# Designing a minibinder against a bacterial 3D domain-containing protein

Target sequence: MGAFLAVNPTLHYRTAYLHEKTLVVDATAYNSVPEQTNDEPFITASGTYTRDGVIAANFLQFGTTLKIPELFGDKVFIVEDRMNQRYSERIDIWMETIEEAKKFGVRKIQIVIL

Starting binder sequence: SEAEEILARMVAVFEDPDSSLSDLIATQREAVAFLRTQSPEEREAFLDRAAKEVPIPKAVTRLDDALNR

Co-folded model of the target and the binder:
């Protein structure tokens, strides 16, 4: 019995949807900085740990995945955290060091919602 | 004003490539101590301005959280 080579309609359909959402947003960066208290600065608003690939944003649902082609190519990020309510149309990119976050500054960038 | 001077110092520390984690924490604590002496309206005005000027949004979140404890 040879392998069944079926066109996967779900794959074709999903590929079509992946081309539909590109946004221009302001972006900043952050790192988890412990406070003196017993707060949990490494726990995101959605209850996960901060780590490489985490995005904080208020205007995207938790679990939203995205790319930042200009800066990170095909790397996939996931929205798992929130920002202060004053930041309604911005993303905050988790970075391993505070030095990287400070060097990032404030940038207007294109994101691709997957 | 005192508010402007404290905000300017906070911005300068966060923009300084040589500042340490301790420097970042100290400037945030200075701002909280000052803001505890201010009215709720004055606190909000400071935080709104800090959100525009401080390049690390999490620092503004930390001020807000500290004032609500």
């Amino acid at each position: 019995m040879g392998a069944f080579l079926a066109v996967n309609p779900t794959l074709h359909y999903r590929t079509a949807y992946l081309h539909e959402k590109t946004l221009v947003v302001d972006a900043t960066a952050y790192n988890s900085v412990p406070e003196q208290t017993n707060d949990e600065p490494f726990i995101t608003a959605s209850g996960t740990y901060t780590r490489d690939g985490v995005i904080a944003a208020n205007f995207l649902q938790f679990g939203t995945t995205l790319k930042i082609p200009e800066l990170f190519g095909d790397k996939v990020f996931i929205v798992e955290d929130r920002m202060n309510q004053r930041y309604s149309e911005r993303i905050d990119i988790w970075m391993e060091t505070i030095e990287e976050a400070k060097k990032f500054g404030v940038r207007k960038i294109q994101i691709v919602i997957l | 004003s005192e508010a402007e001077e404290i905000l300017a110092r906070m911005v300068a520390v966060f923009e300084d490539p040589d500042s340490s984690l301790s420097d970042l924490i100290a400037t945030q604590r200075e701002a909280v101590a000052f803001l505890r002496t201010q009215s709720p309206e004055e606190r909000e005005a400071f935080l709104d301005r800090a959100a525009k000027e401080v390049p690390i949004p999490k620092a503004v979140t930390r001020l807000d959280d500290a004032l609500n404890r």

All structures and binding outcomes described here are computational predictions, not experimental measurements.

## Design 1: I25K/K58H

The starting binder is the first template, the best design so far against which each new one is compared. Its I25, in helix 2, makes no lasting target contact, while K58, in helix 4, rests against target Y30.

With I25K/K58H, predicted binding is reduced, and the template stays. No reliable pose emerges. Histidine is shorter than lysine and mostly uncharged, so it may substitute poorly, but the two mutations cannot be separated here.

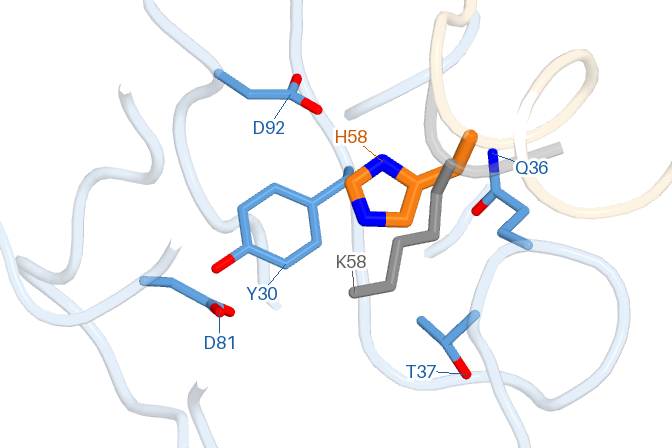
K58H near target Y30, Q36 and D92, with the old side chain in gray, the new one in orange and target residues in blue. These views use one predicted model apiece and draw its polar contacts as dashes; the text goes by what most predictions agree on, which may be fewer bonds.

## Design 2: L21E/K58H

K58H, at the contact with target Y30, is now paired with L21E in helix 2, where the leucine lies against target V33.

This design also scores below the template, and its placement is uncertain. A charge beside valine could be unfavorable, although the shared histidine could equally explain the result.

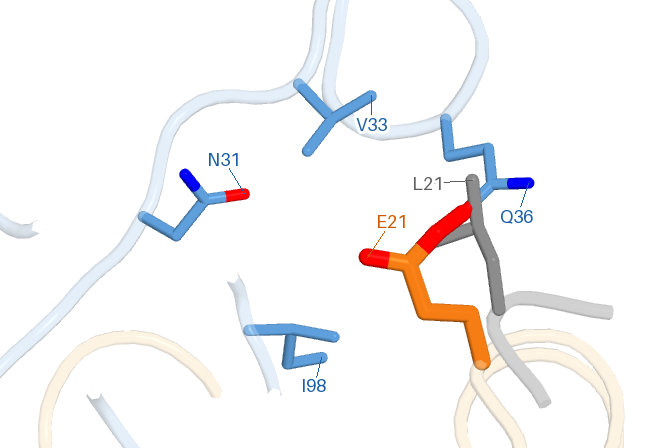
L21E with target N31, V33, Q36 and I98.

## Design 3: L24I/T61E

Binder L24, in helix 2, packs against I98 of a target helix. T61, in helix 4, only grazes target N84.

Predicted binding is sharply reduced by L24I/T61E, and no dependable complex forms in the model. Isoleucine branches closer to the backbone and may fit I98 less well, or the added negative charge may be poorly accommodated.

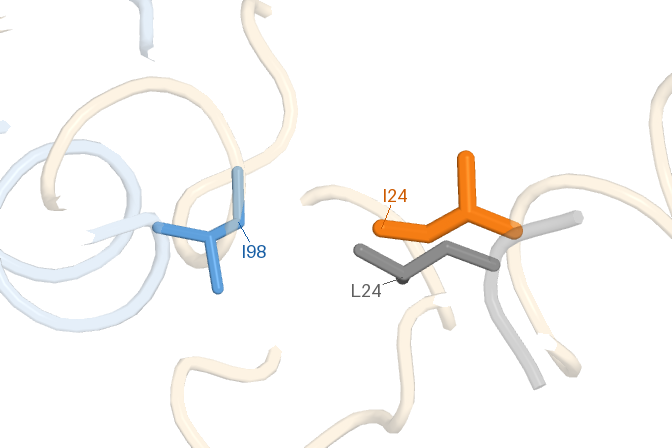
L24I beside target I98, with the variant superposed on the template's pose.

## Design 4: F14W/L24M

F14W enlarges an aromatic residue in binder helix 1 that just brushes target K102. L24M replaces the leucine touching target I98.

The modelled interface improves, and this design becomes the template. W14 packs against target V33, while M24 keeps I98 and adds K102. Binder P17 also gains a contact with target K103. The broader ring and flexible methionine plausibly cover more nonpolar surface, including the hydrocarbon stem of K102, though neither mutation is tested alone.

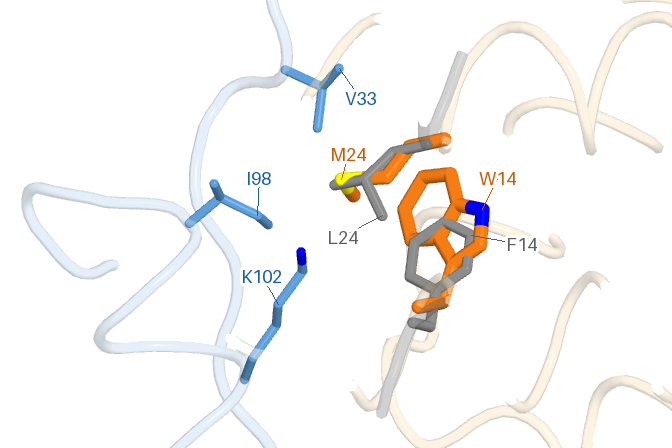
F14W and L24M with target V33, I98 and K102.

## Design 5: P17I/I56S

Both mutations fall in binder loops facing the same target helix. P17 lies against target K102 and K103, and I56 against A101 and K102.

The pair scores far below the template and yields no trustworthy pose. Serine gives up most of isoleucine's nonpolar bulk, and removing proline may loosen its loop. Either could undermine packing against the helix.

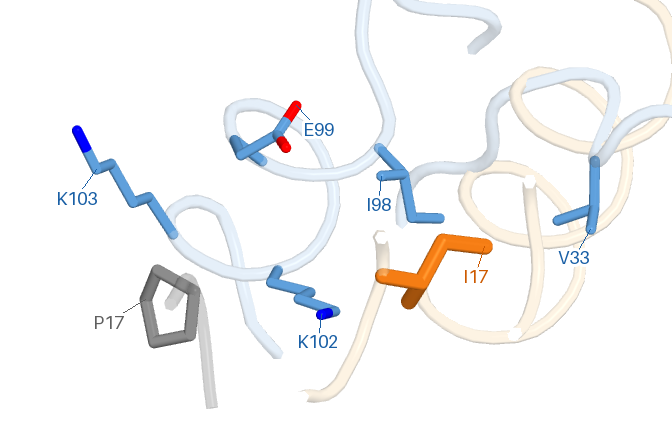
P17I near target I98, K102 and K103, with the variant overlaid on the template's pose.

## Design 6: I25K/Q28M

Neither I25 nor Q28, both in binder helix 2, touches the target consistently.

With I25K/Q28M the modelled interaction gets stronger, and both mutations are carried forward. K25 lightly touches target P34, M28 makes no steady contact, and binder R62 moves from target V33 to E35. These small changes do not clearly explain the gain. I25K is evidently acceptable here, which casts suspicion on K58H in design 1.

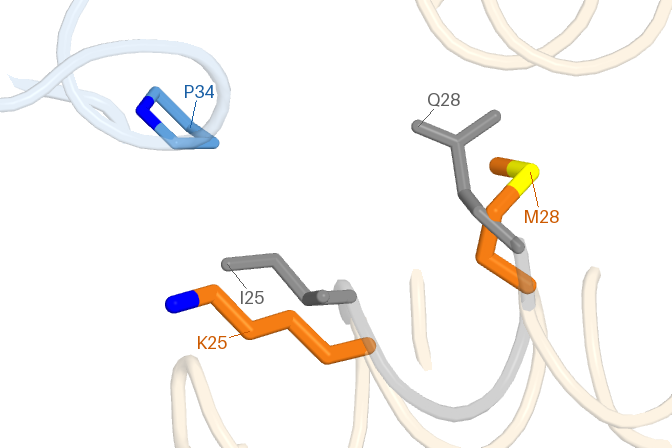
I25K and Q28M with target P34.

## Design 7: L47A/R62S

L47, in binder helix 3, packs against target R86. R62, in helix 4, hydrogen-bonds to the backbone of target P34 and leans on E35.

Shortening both with L47A/R62S makes the modelled interface deteriorate severely, so the template is kept. The binder has no well-defined placement. Alanine and serine are probably too short to maintain these contacts with separate target loops.

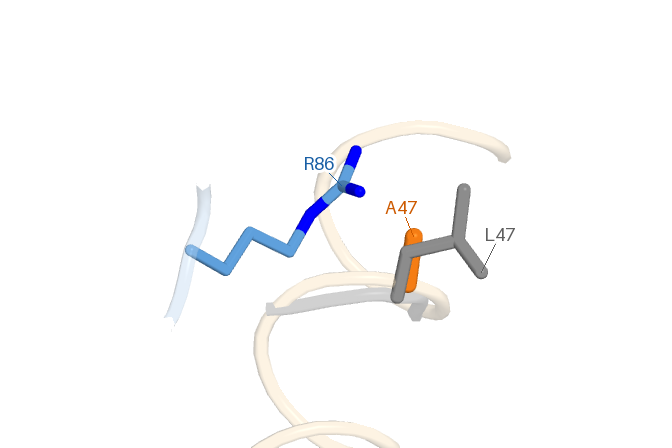
L47A beside target R86, with the variant placed on the template's pose.

## Design 8: K58H/T61D

These mutations share a face of binder helix 4, where K58 contacts target Y30 and T61 barely reaches target N84.

Predicted binding is greatly reduced, again without a reliable pose. The pair removes a positive charge and adds a negative one, which may suit this region poorly given the target's nearby D92. Design 3 also placed an acid at binder position 61.

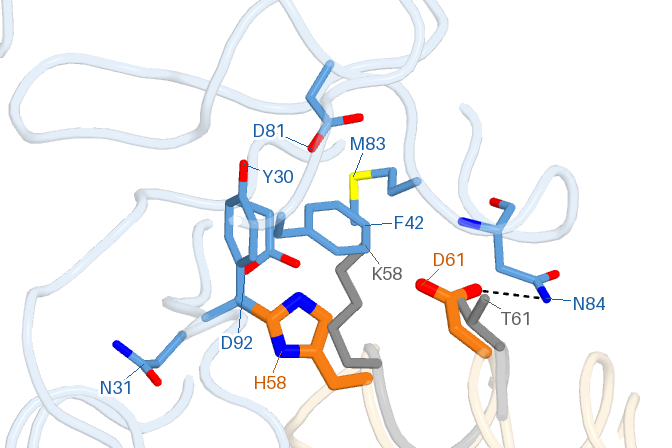
K58H and T61D with target Y30, D81, N84 and D92.

## Design 9: L21E/D64E

In the current template, L21 only skims target P34 and I98. D64, in binder helix 4, hydrogen-bonds to target N84 and forms a salt bridge with R86.

L21E/D64E scores above the template and replaces it. E21 packs against target P34, and E64 preserves both interactions of the aspartate. Binder A51 gains a backbone hydrogen bond to target Y87, and R62 regains target V33 and forms a salt bridge with E35. Binder V60 loses its packing on Y87. A small adjustment in fit may underlie the gain. L21E is therefore not harmful in every setting, despite design 2.

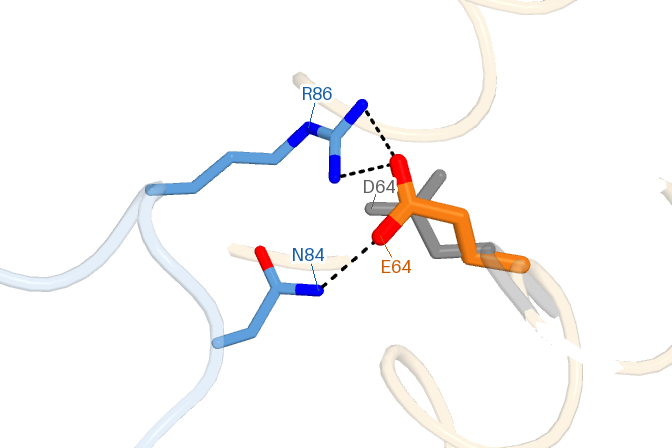
D64E with target N84 and R86.

## Design 10: E15Q/V60W

E15, in binder helix 1, makes only glancing contact with target K102. V60, in helix 4, sits at the fringe of target N84, R86 and Y87.

E15Q/V60W is expected to hurt considerably and is not adopted. Q15 has no steady partner, while W60 packs against target N84 and Y87 and hydrogen-bonds to the latter. The binder shifts and makes other new contacts, but its P17 loses target K103 and its I56 loses A101 and K102. The bulky ring may pry the binder off the target helix, at a cost the added contacts do not repay.

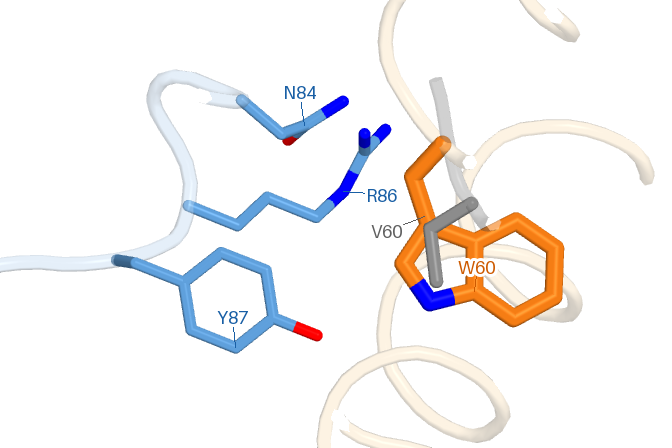
V60W with target N84, R86 and Y87.

## Design 11: P17I/K58H

Binder P17 rests on target K103, and K58 now packs against target V33.

After P17I/K58H, the modelled interaction is much weaker. I17 still touches K103, but nearby binder S19 loses its backbone hydrogen bond to target K102, suggesting that proline helps shape this loop. H58 contacts target Y30 in place of V33. Both changes may contribute, and the template stands.

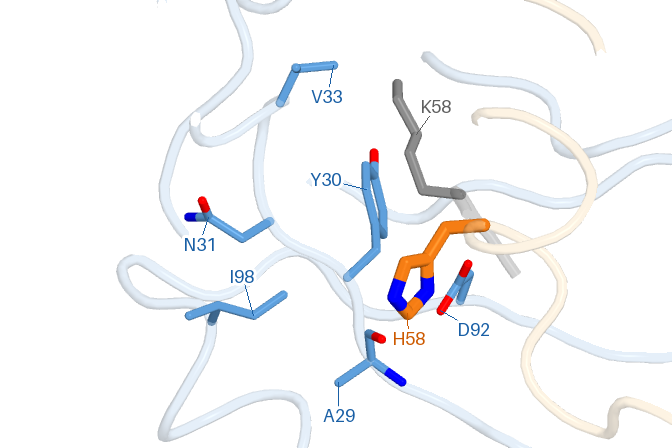
K58H with target Y30, V33, D92 and I98.

## Design 12: D23E/I56S

D23, in binder helix 2, has no regular target partner. I56 nestles against target I98, A101 and K102.

D23E/I56S falls far below the template in predicted binding. E23 remains out of contact, while S56 leaves the target helix and only grazes Y87. Binder R62 also loses target V33. Since D23E is a conservative change without target contacts, lost hydrophobic packing at position 56 is the likelier cause.

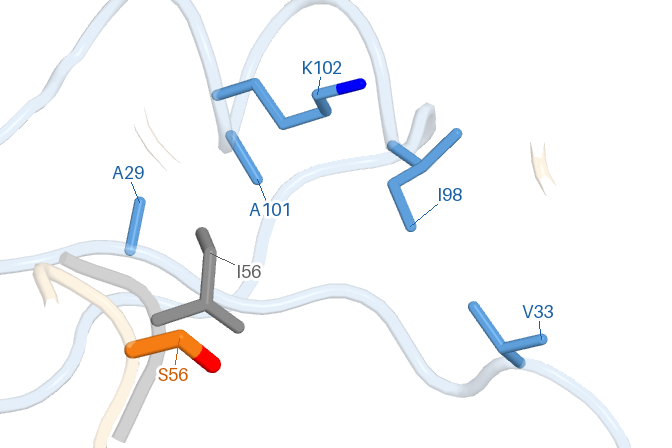
I56S with target I98, A101 and K102.

## Design 13: A8S/E64D

A8, in binder helix 1, makes no persistent target contact. E64D restores the original residue at the position that engages target N84 and R86.

Predicted binding is essentially unchanged, and the template is retained. S8 stays out of contact and D64 keeps both the hydrogen bond and the salt bridge, although binder A51 loses its hydrogen bond to target Y87. Either acid seems adequate, which hints that L21E supplied much of the gain in design 9.

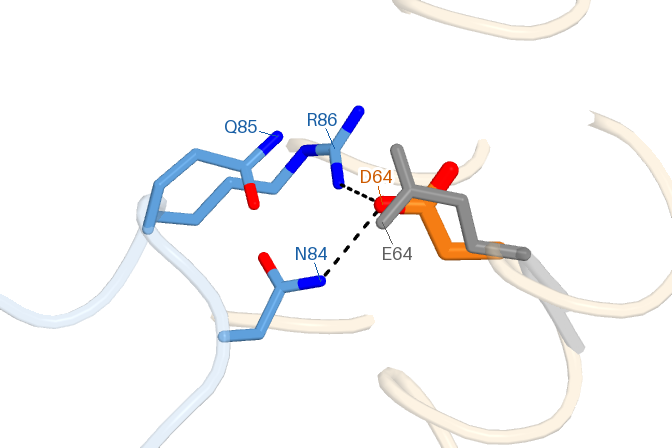
E64D with target N84, Q85 and R86.

## Design 14: K58H/T61D

The mutations of design 8 return on the newer template, where K58 touches target V33 and T61 lightly meets target N84.

The modelled interface deteriorates markedly. H58 packs against target Y30 and D61 against N84, while binder P57 and V60 gain contacts with target R90 and N84, respectively. However, binder P17 and I56 lose target K103, A101 and K102. As in design 10, closer contact around N84 appears to be a poor exchange for contact with the target helix.

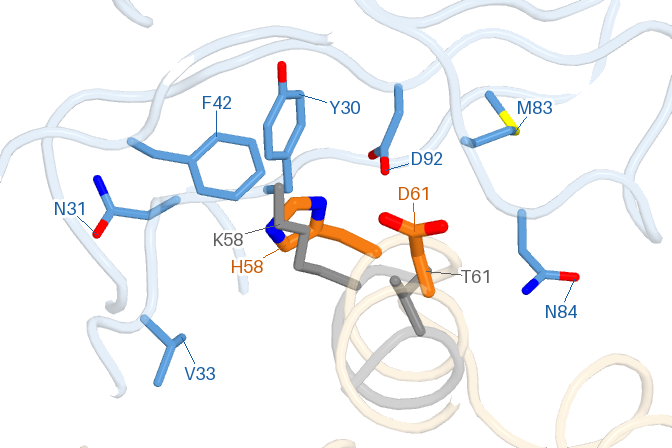
K58H and T61D with target Y30, V33, N84 and D92.

## Design 15: P17K/E64Q

P17K replaces the binder proline lying on target K103. E64Q neutralizes the glutamate that pairs with target N84 and R86.

This combination scores well below the template, by a large margin. K17 only brushes target K102, and Q64 hydrogen-bonds to N84 and R86 but cannot form the salt bridge. Losing that charge pair and placing a lysine beside two target lysines are both plausible penalties.

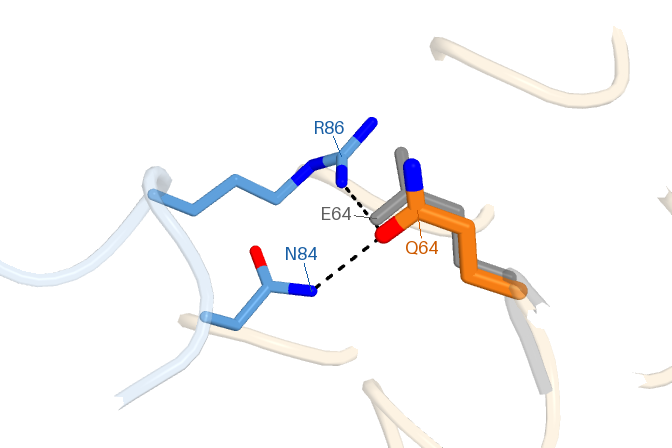
E64Q with target N84 and R86.

## Design 16: L47R/E64D

Both binder positions contact target R86, L47 through packing and E64 through a salt bridge. E64 also hydrogen-bonds to target N84.

Predicted binding drops steeply with L47R/E64D, and the pose becomes unreliable. Because E64D was tolerated in design 13, L47R is the probable cause. It replaces a nonpolar support for R86 with a like charge. Together with design 7, this suggests that position 47 needs a sizeable hydrophobic side chain.

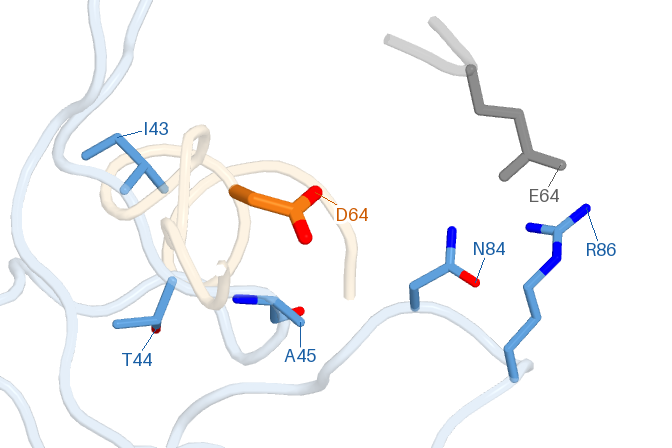
E64D near target N84 and R86, with the variant superposed on the template's pose.

## Design 17: A51G/E64K

A51, in binder helix 3, packs against target R86 and Y87 and makes a backbone hydrogen bond to Y87. E64 is an acidic partner of the same arginine.

A51G/E64K is expected to hurt greatly, and the model finds no convincing pose. Glycine removes a packing methyl group and tends to destabilize helices, while lysine would turn attraction to R86 into repulsion. Their separate costs are unknown.

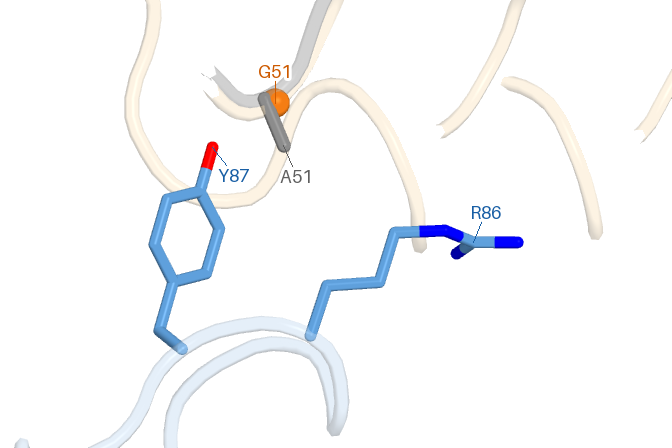
A51G beside target R86 and Y87, with the variant overlaid on the template's pose.

## Design 18: A3S/I56D

A3, near the start of binder helix 1, has no stable target contact. I56 fills the space beside target I98, A101 and K102.

The modelled interaction becomes far weaker with A3S/I56D, leaving the binder's position uncertain and the template in place. Aspartate might seem a good partner for K102, but it cannot reproduce isoleucine's nonpolar packing. As with serine, that loss probably dominates.

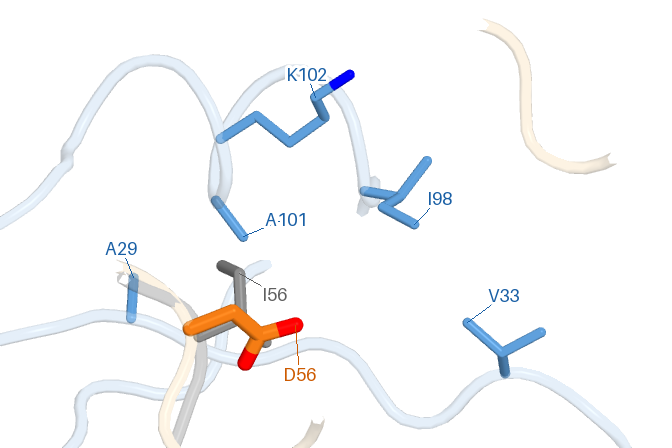
I56D with target I98, A101 and K102.

## What the predictions favor

The best binder is design 9, which carries F14W/L21E/L24M/I25K/Q28M/D64E. It scores far above the starting binder in predicted binding, and its interface is modelled with confidence.

Final binder sequence: SEAEEILARMVAVWEDPDSSESDMKATMREAVAFLRTQSPEEREAFLDRAAKEVPIPKAVTRLEDALNR

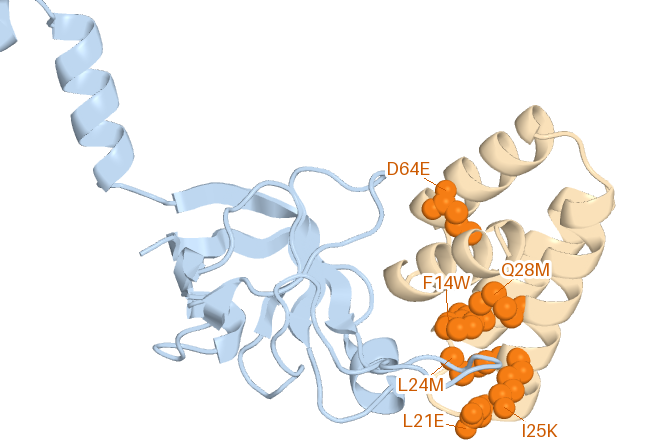
The final complex, with the target in pale blue, the binder in pale orange and side chains that differ from the start as orange spheres.

Against the target helix spanning I98 to K103, the predictions favor nonpolar packing from binder I56, a flexible M24 and a rigid P17. Binder D16 and S19 add hydrogen bonds to target K102.

At target R86, they favor acids combined with hydrophobic support. Binder E44, D48 and either E64 or D64 supply salt bridges, while L47 and A51 pack alongside. The unmutated binder P57 sits among target T28, M83, Y87 and D92.

Along the target loop from V33 to E35, the preferred design uses large or long side chains. Binder W14, K58 and R62 meet V33, E21 and K25 meet P34, and R62 pairs with E35.

The predictions argue against small or charged replacements at binder position 47, polar residues at 56, and loss of the negative charge at 64 or the proline at 17. Designs with histidine at 58, an acid at 61 or tryptophan at 60 also fare poorly. Because all mutations come in pairs, these individual preferences are inferences. Above all, the models disfavor gaining contacts around target N84 at the expense of packing against A101, K102 and K103.